# Side-chain changes in a minibinder for an HTH luxR-type protein

The target was an HTH luxR-type domain-containing protein from Nitrospirota.

Target sequence: MAKAVGKPRVRKSLADLEPPPRAKRPEALTSREQEILELIWAGFKNKEIGQRLKISVKTVEAHRANMMKKMRVSNTAQLLKTAIQGSMLKIR

Starting binder sequence: SSEELLRLLAKLLSGDISEEEQIELERVGHRALRAKIERVRARGGPDAERIIRYAKSAYKELLDVIVDPNASEEAIIRAMRRFLEALQ

The two are predicted to dock like this:
Amino acid sequence: MAKAVGKPRVRKSLADLEPPPRAKRPEALTSREQEILELIWAGFKNKEIGQRLKISVKTVEAHRANMMKKMRVSNTAQLLKTAIQGSMLKIR
Amino acid sequence: SSEELLRLLAKLLSGDISEEEQIELERVGHRALRAKIERVRARGGPDAERIIRYAKSAYKELLDVIVDPNASEEAIIRAMRRFLEALQ
């Protein structure tokens, strides 16, 4: 186990560093959220997603925020990783 | 492992990846590619060469986004998806 450089004045207990309690099972995505998730996974930007679904960029952003809240993630990388692990995205 | 590959790919996509982790991602990715090639060769069949070429091309695209400081989020997602699909 590597020591911090300098004097060890900070002690981290395992309780302070423990992950939060296991999150509740994520809520199911709505059909629109699933469509948007698939388009994110296909590599489309928000503007392109809005064009394909005939909704505004702002609406796309709102759906992405709702998905992130449901899945308890804070960025696209976490969203996609969680979706793959939870089988909300199929890897063909 | 597939968990380690996915973890490192997510760090690449978020931009929260160290140089050491980039090197590990390349290593883990290469190991996964070699395992895929071995499975395809063991199974054989008329499509084996085509499948192997596709997997190698997907790995190269991944390497390109790893080293490109200007790679867009979308380009990284496409490379990530393509590589994970090739490994199936």
């Amino acid at each position: 186990m590597a020591k911090a450089v300098g004097k060890p004045r900070v002690r981290k207990s395992l309780a302070d560093l423990e992950p939060p309690p296991r999150a509740k099972r994520p809520e199911a995505l709505t059909s629109r959220e699933q469509e948007i998730l698939e388009l994110i996974w296909a590599g489309f930007k928000n503007k392109e997603i809005g064009q394909r679904l005939k909704i505004s960029v702002k609406t796309v952003e709102a759906h992405r925020a709702n998905m992130m809240k449901k899945m308890r993630v804070s960025n696209t990388a976490q969203l996609l990783k969680t979706a793959i692990q939870g089988s909300m995205l199929k890897i063909r | 492992s597939s968990e380690e590959l996915l973890r490192l790919l997510a760090k690449l996509l978020s931009g929260d990846i160290s140089e050491e982790e980039q090197i590990e991602l390349e290593r883990v990715g290469h190991r996964a590619l070699r395992a895929k090639i071995e499975r395809v060769r063991a199974r054989g069949g008329p499509d084996a060469e085509r499948i192997i070429r596709y997997a190698k091309s997907a790995y190269k695209e991944l390497l390109d986004v790893i080293v490109d400081p200007n790679a867009s989020e979308e380009a990284i997602i496409r490379a990530m998806r393509r590589f994970l699909e090739a490994l199936q």

All structures and binding outcomes described here were computed from models, and none was measured.

## Trial 1: E20A

Per the model, E20A probably enhanced recognition of the target, and this variant replaced the starting binder as the current lead. Position 20 lay in the binder's second helix, and neither glutamate nor alanine made steady contact with the target there. Alanine favors helices, and the change removed a negative charge from an acidic stretch, so an indirect effect on the fold was possible. The contacts themselves offered no explanation.

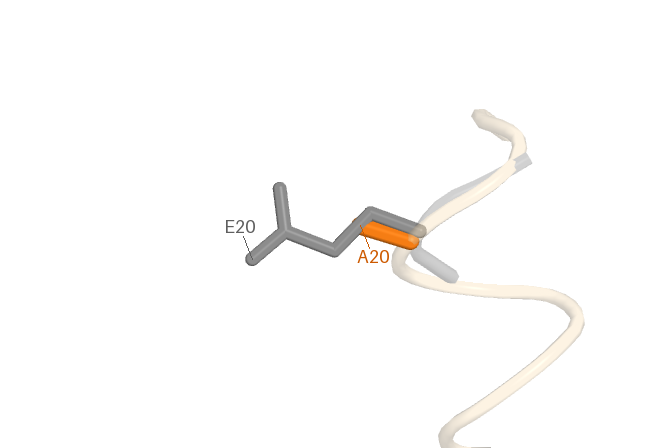
E20A, with no target residue near enough to draw; close-ups show the old side chain in gray, the new one in orange and target residues in blue. Here and below, any dashes link polar atoms that lie close in one sampled model; some don't hold up in repeat predictions, and the text doesn't count them.

## Trial 2: A10E

With A10E, predicted binding came out weaker than for the current lead. In the binder's first helix, A10 had rested against target K81. Glutamate formed a salt bridge with that lysine and also reached target A77 and Q78, while binder M80 lost contact with target W41. The salt bridge may not have repaid the cost of partly burying a charge, and the alanine was kept.

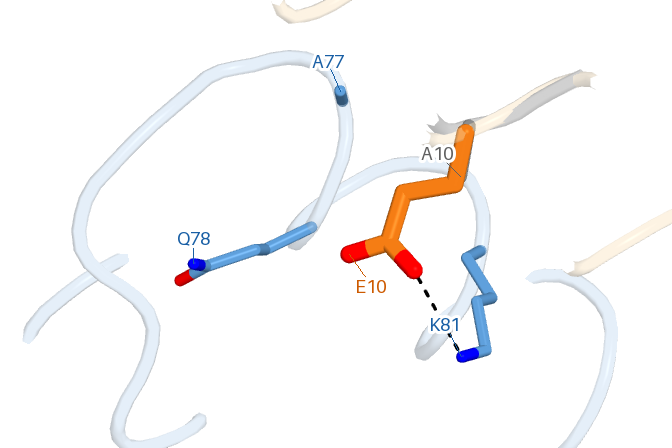
A10E beside target A77, Q78 and K81.

## Trial 3: E74K+L84Y

With E74K+L84Y, the binder was predicted to grip the target far worse, and both changes were dropped. In the fourth helix, E74 had lain against target G43 and K45, and L84 against target W41 and I91. The variant had no reliable bound arrangement. Lysine might have been repelled by K45, or tyrosine might have crowded the space that leucine filled, but the trial could not separate these possibilities.

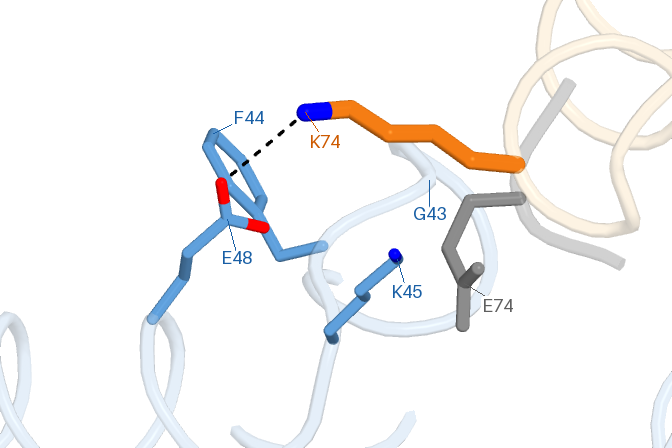
E74K with target G43, F44, K45 and E48.

## Trial 4: L13F

Per the model, L13F probably impaired recognition severely, so leucine stayed. L13, in the first helix, had sat against target A77, whereas the phenylalanine variant could not be placed on the target with confidence. Both side chains are hydrophobic, which suggested a problem of shape: a broad, rigid ring may have needed more room than this spot allowed.

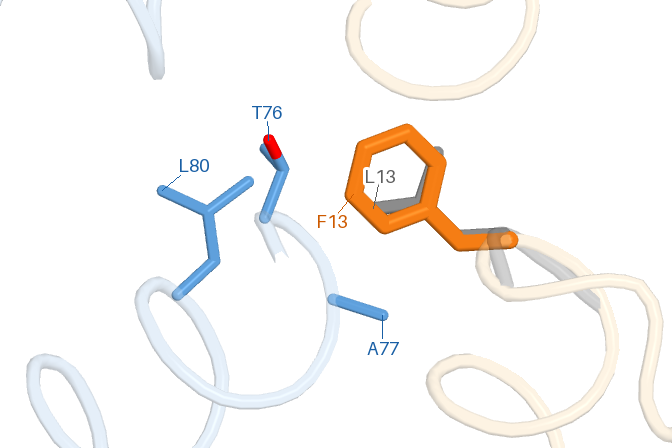
L13F laid onto the earlier design's pose, near target T76, A77 and L80.

## Trial 5: R81Y

With R81Y, computed binding came out far weaker than for the current lead, and the change was discarded. Binder R81, in the fourth helix, had lain against target W41, and tyrosine left no dependable binding geometry. Arginine can lay its flexible chain and flat, positively charged tip along a tryptophan ring. An aromatic replacement apparently could not supply the same mix of reach and charge.

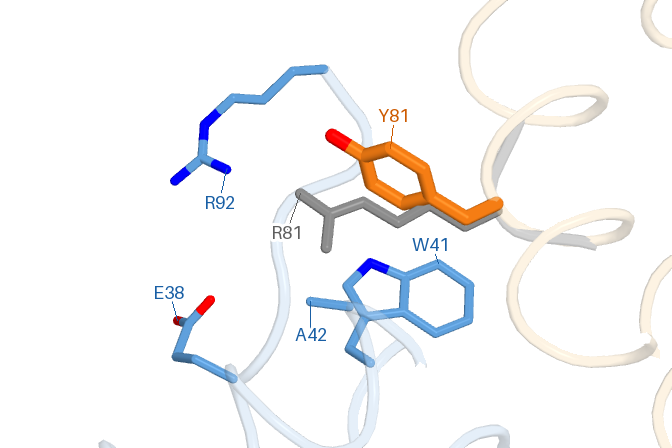
R81Y overlaid on the earlier design's pose, with target E38, W41, A42 and R92.

## Trial 6: R81Q+L84K

With R81Q+L84K, the binder's expected grip on the target was much poorer, and neither change was kept. Both original residues had touched target W41, and L84 had also met target I91. The model found no convincing complex for the variant. Glutamine shortened and neutralized position 81, while lysine brought a charge to a hydrophobic contact. Either could have been responsible.

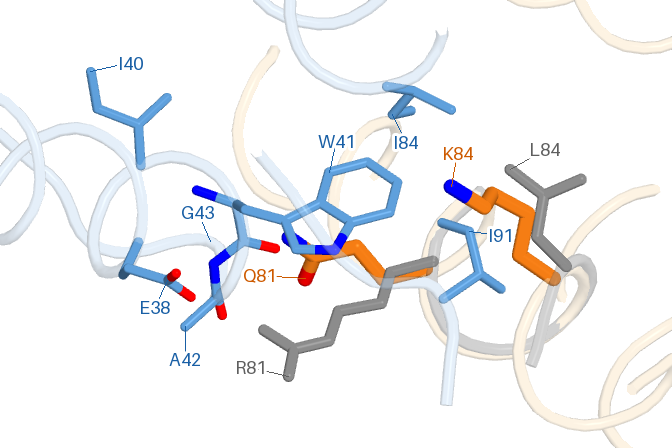
R81Q+L84K superimposed on the earlier design's pose, near target residues including W41, I84 and I91.

## Trial 7: L13M

Per the model, L13M probably did great harm to recognition, and it was set aside. Methionine retained leucine's contact with target A77 and extended to target T76 and L80. Elsewhere, binder E85 gained target I91, while binder L84 lost target W41. Wider contact therefore did not mean a better fit. Together with L13F, this suggested that side chains reaching farther than leucine disturbed the seating of the binder.

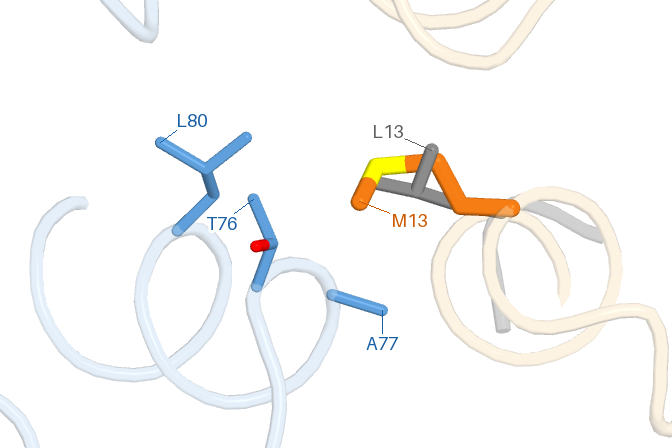
L13M next to target T76, A77 and L80.

## Trial 8: A10I

With A10I, modelled binding came out stronger than for the current lead, and the change was carried forward alongside E20A. Isoleucine preserved the contact with target K81 and added target A77, although binder L6 lost target K81 and Q85, and binder L84 lost target W41. Glutamate had also reached A77, so reach alone did not account for the gain. A nonpolar side chain probably better suited the methyl group of A77 and the hydrocarbon stem of K81.

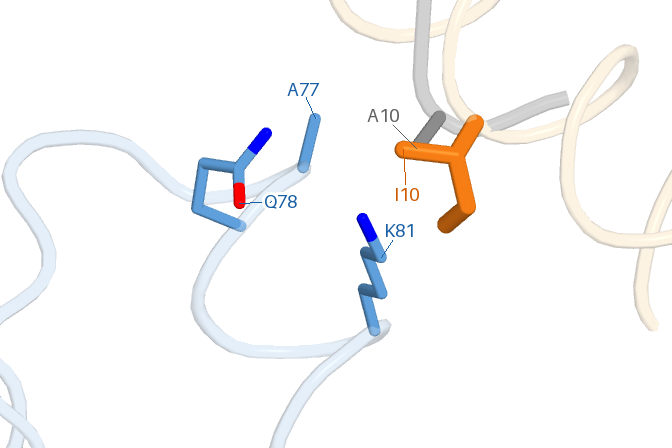
A10I beside target A77, Q78 and K81.

## Trial 9: I10H+E73M

With I10H+E73M, the binder was predicted to hold the target far less well, so both changes were rejected. I10 had covered target A77 and K81, and E73, early in the fourth helix, had touched target T76. No trustworthy bound structure emerged for the variant. Histidine put a polar ring at a nonpolar contact, and methionine removed a carboxylate able to accept hydrogen bonds. Their separate costs remained unknown.

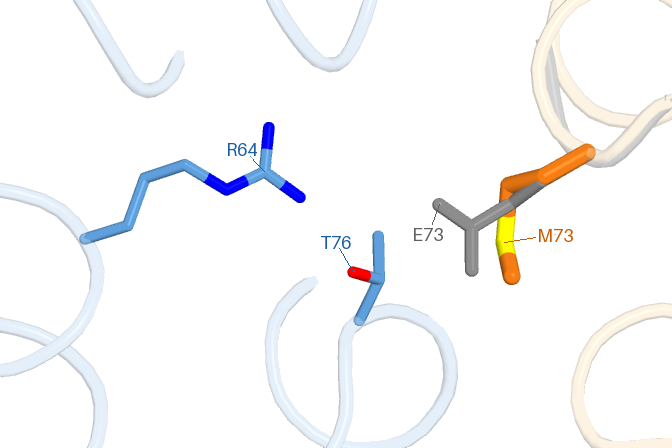
E73M laid onto the earlier design's pose, with target R64 and T76.

## Trial 10: E74R+I77K

Per the model, E74R+I77K probably weakened recognition drastically, and the current lead stood. In the fourth helix, binder I77 had nestled among target I40, W41, G43 and L80, with E74 against target G43 and K45. The variant adopted a different pose, in which neither new residue steadily touched the target. Burying lysine in a hydrophobic patch and placing arginine near K45 were both plausible causes.

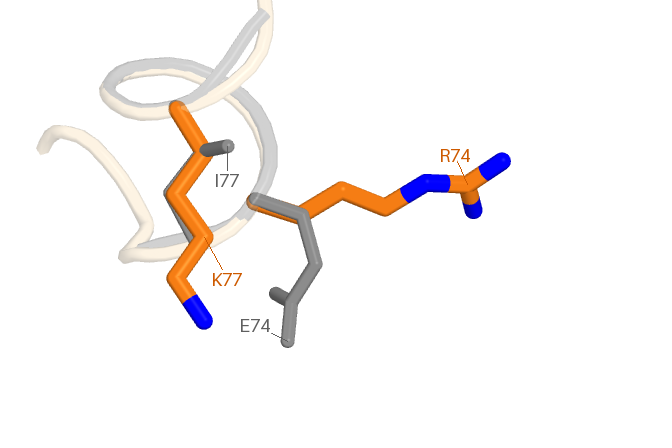
I77K+E74R, with the old binder laid onto the new pose and no target residue close enough to draw.

## Trial 11: E74D

With E74D, predicted binding came out much weaker than for the current lead, and glutamate was retained. Aspartate kept the negative charge and still touched target G43 and K45, but binder Q88, at the chain's end, lost its hydrogen bond to the backbone of target I91. The shorter side chain, which is also less favorable in helices, may have shifted the fourth helix. The contacts only partly explained so large a loss.

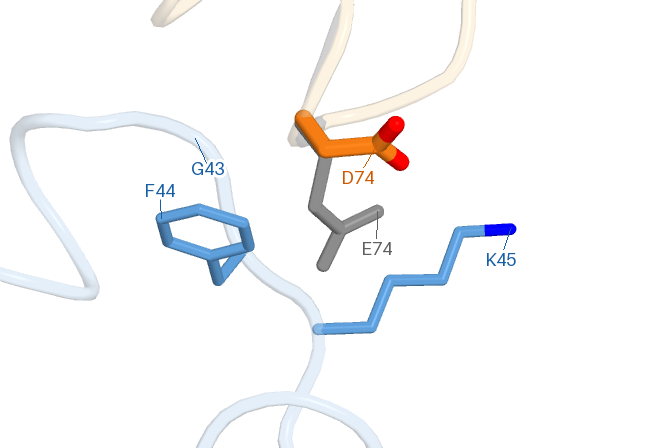
E74D with target G43, F44 and K45.

## Trial 12: E85D

With E85D, the binder's modelled grip on the target was worse, and the change was not adopted. Near the end of the fourth helix, aspartate touched target R92 as glutamate had. Binder R81 gained hydrogen bonds to the backbone of target W41, I91 and R92, while binder Q88 lost its hydrogen bond to the I91 backbone and its contact with R92. Shortening the side chain seemed to rearrange this end of the interface, at a cost that the new bonds did not offset.

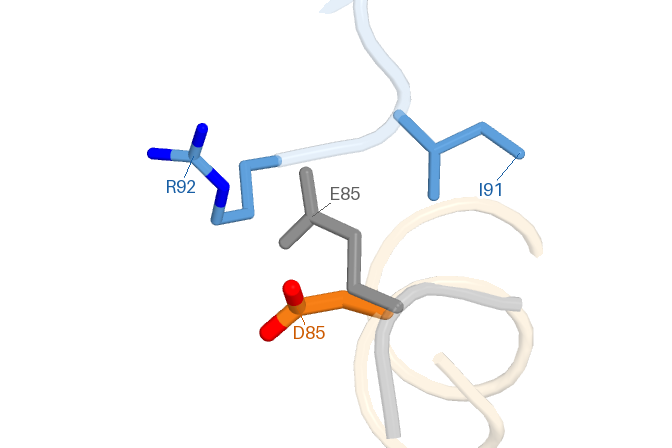
E85D near target I91 and R92, with the old binder laid onto the new pose.

## Trial 13: I77A

Per the model, I77A probably undermined recognition badly, so isoleucine remained. Binder I77 had filled the space bounded by target I40, W41, G43 and L80, and with alanine the model could not settle on a credible complex. This change removed bulk without introducing charge or any second substitution. It therefore pointed to the hydrophobic volume of I77 as an anchor of the interface.

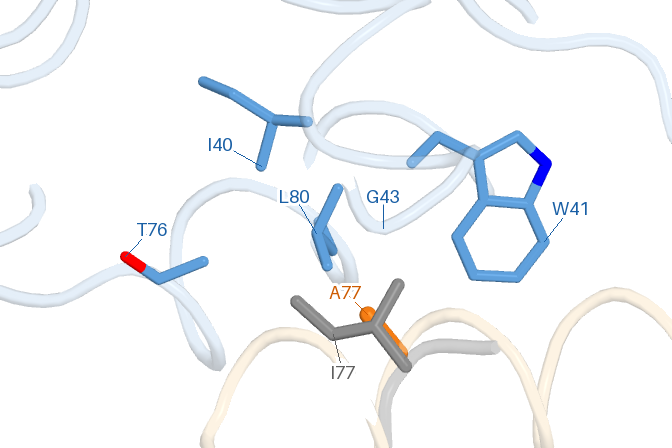
I77A among target I40, W41, G43, T76 and L80.

## Trial 14: R81L

With R81L, computed binding came out far below that of the current lead, and the change was abandoned. Arginine's contact with target W41 gave way to an uncertain placement of the whole binder. Neither leucine nor tyrosine had substituted for it, so a nonpolar surface alone appeared insufficient. The length and positive charge of arginine probably mattered, as the poor result with glutamine also allowed but could not establish.

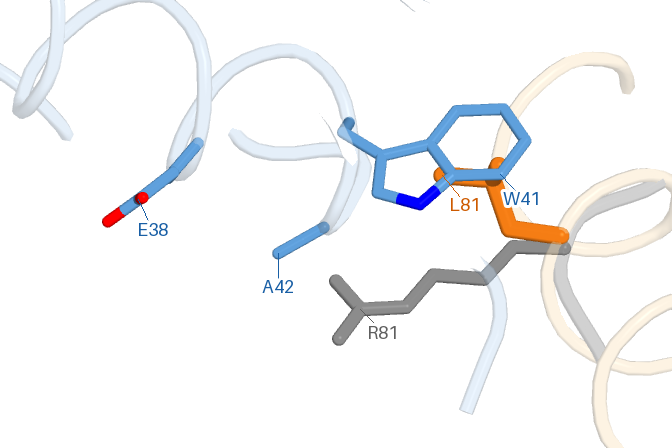
R81L overlaid on the earlier design's pose, with target E38, W41 and A42.

## Trial 15: L13V

With L13V, the binder was expected to grip the target about as well, and the current lead kept its leucine. Valine maintained the contact with target A77 despite being shorter. Set beside the phenylalanine and methionine results, this suggested that position 13 needed a compact hydrophobic group and tolerated shortening much more readily than extension.

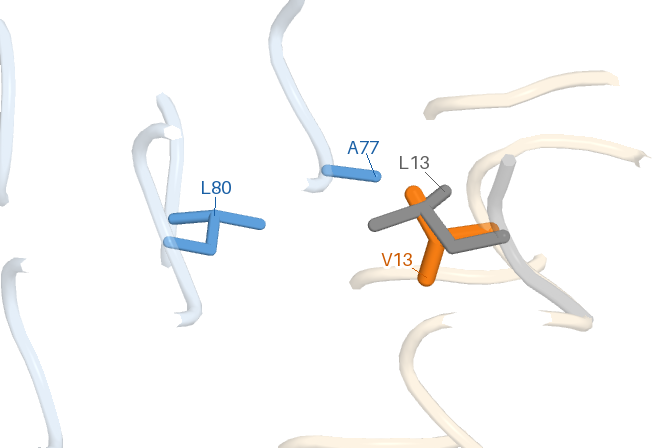
L13V beside target A77 and L80.

## Trial 16: A55T+S57A

Per the model, A55T+S57A probably left recognition intact, but it offered no advantage and was not carried forward. Both positions lay in the binder's third helix and had no steady contact with the target before or after. A neutral result fitted modest changes outside the interface, although opposing effects could have cancelled.

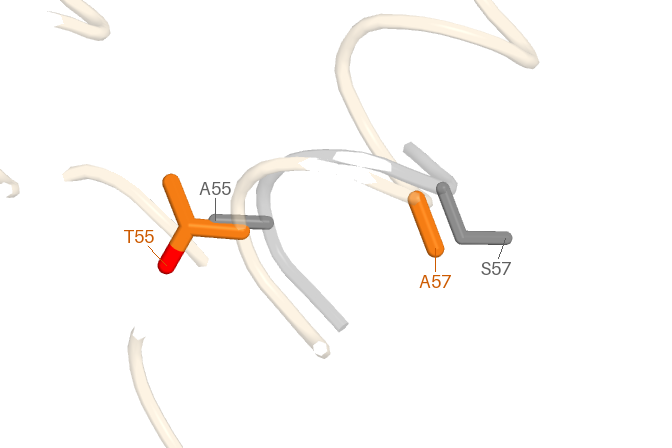
A55T+S57A, with no target residue close enough to draw.

## Trial 17: L6F+Y54E

With L6F+Y54E, predicted binding came out stronger than for the current lead, and both changes were kept. In the first helix, L6 had by then touched only target I84. Phenylalanine spanned target K81, I84 and Q85, restoring contacts lost with A10I, although binder I10 no longer met target A77. Position 54, in the third helix, made no steady target contact as either residue. The ring's broader coverage was a plausible source of the gain, but an indirect contribution from Y54E could not be excluded.

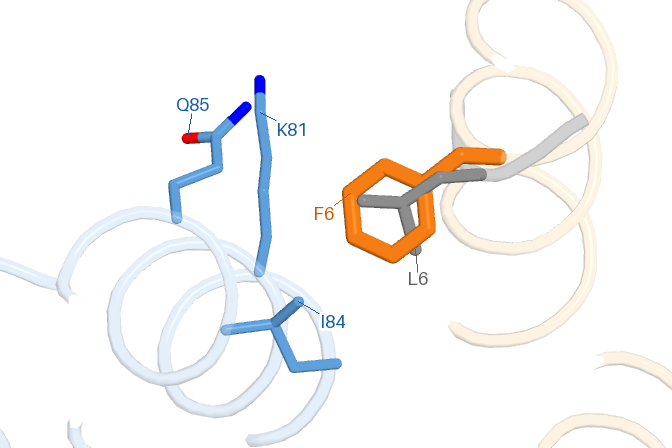
L6F against target K81, I84 and Q85.

## Trial 18: M80Y+E85D

With M80Y+E85D, the binder was predicted to grip the target far worse, and both changes were discarded. Tyrosine, in the fourth helix, touched target W41 as methionine had, but aspartate lost the contacts of E85 with target I91 and R92. Binder F6 gained target W41 and I91, and binder L9 gained W41, while binder I77 lost target I40 and binder Q88 lost I91. The larger ring may have pushed the interface out of register. However, E85D had already been unfavorable alone, so M80Y could not be assigned the whole loss.

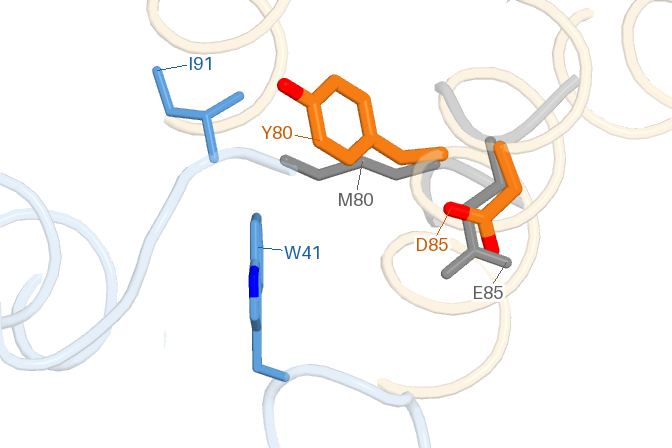
M80Y+E85D near target W41 and I91, with the old binder laid onto the new pose.

## The final design

The best design overall carried L6F+A10I+E20A+Y54E. Its predicted binding was far better than that of the starting binder, and its interface was modelled with confidence.

Final binder sequence: SSEELFRLLIKLLSGDISEAEQIELERVGHRALRAKIERVRARGGPDAERIIREAKSAYKELLDVIVDPNASEEAIIRAMRRFLEALQ

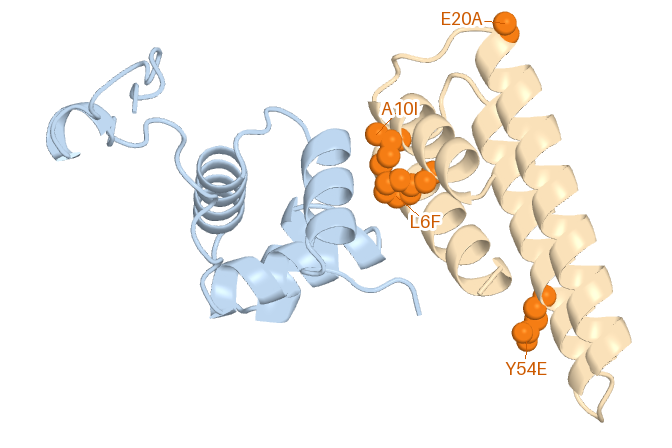
The whole final complex, with the target in pale blue, the binder in pale orange and side chains that differ from the start as orange spheres.

## What this target wants from a binder

The predictions favored an interface carried by the binder's first and fourth helices. In the first, they favored hydrophobic side chains sized to each site: isoleucine at 10 against target K81, and leucine or valine at 13 against target A77. Phenylalanine at 6 covered target K81, I84 and Q85, though it was tested only together with Y54E.

In the fourth helix, they favored the original residues. The clearest needs were hydrophobic bulk at 77 against target I40, W41 and L80, arginine at 81 against target W41, and full-length glutamates at 74 and 85, near target K45 and R92 respectively. M80 against target W41, L84 against target I91, and E73, hydrogen-bonded to target T76, were changed only in pairs, so their roles were less certain. R78, hydrogen-bonded to the backbone of target G43, and Q88, against target I91 and R92, were never varied.

The predictions argued against glutamate at 10, longer or bulkier residues at 13, a small residue at 77, tyrosine or leucine at 81, and aspartate at 74 or 85. Positive charges at 74, 77 and 84 also fared badly, though only in combinations. Overall, the models favored side chains that fitted the existing arrangement, and extra contacts, salt bridges or hydrogen bonds did not by themselves improve predicted binding.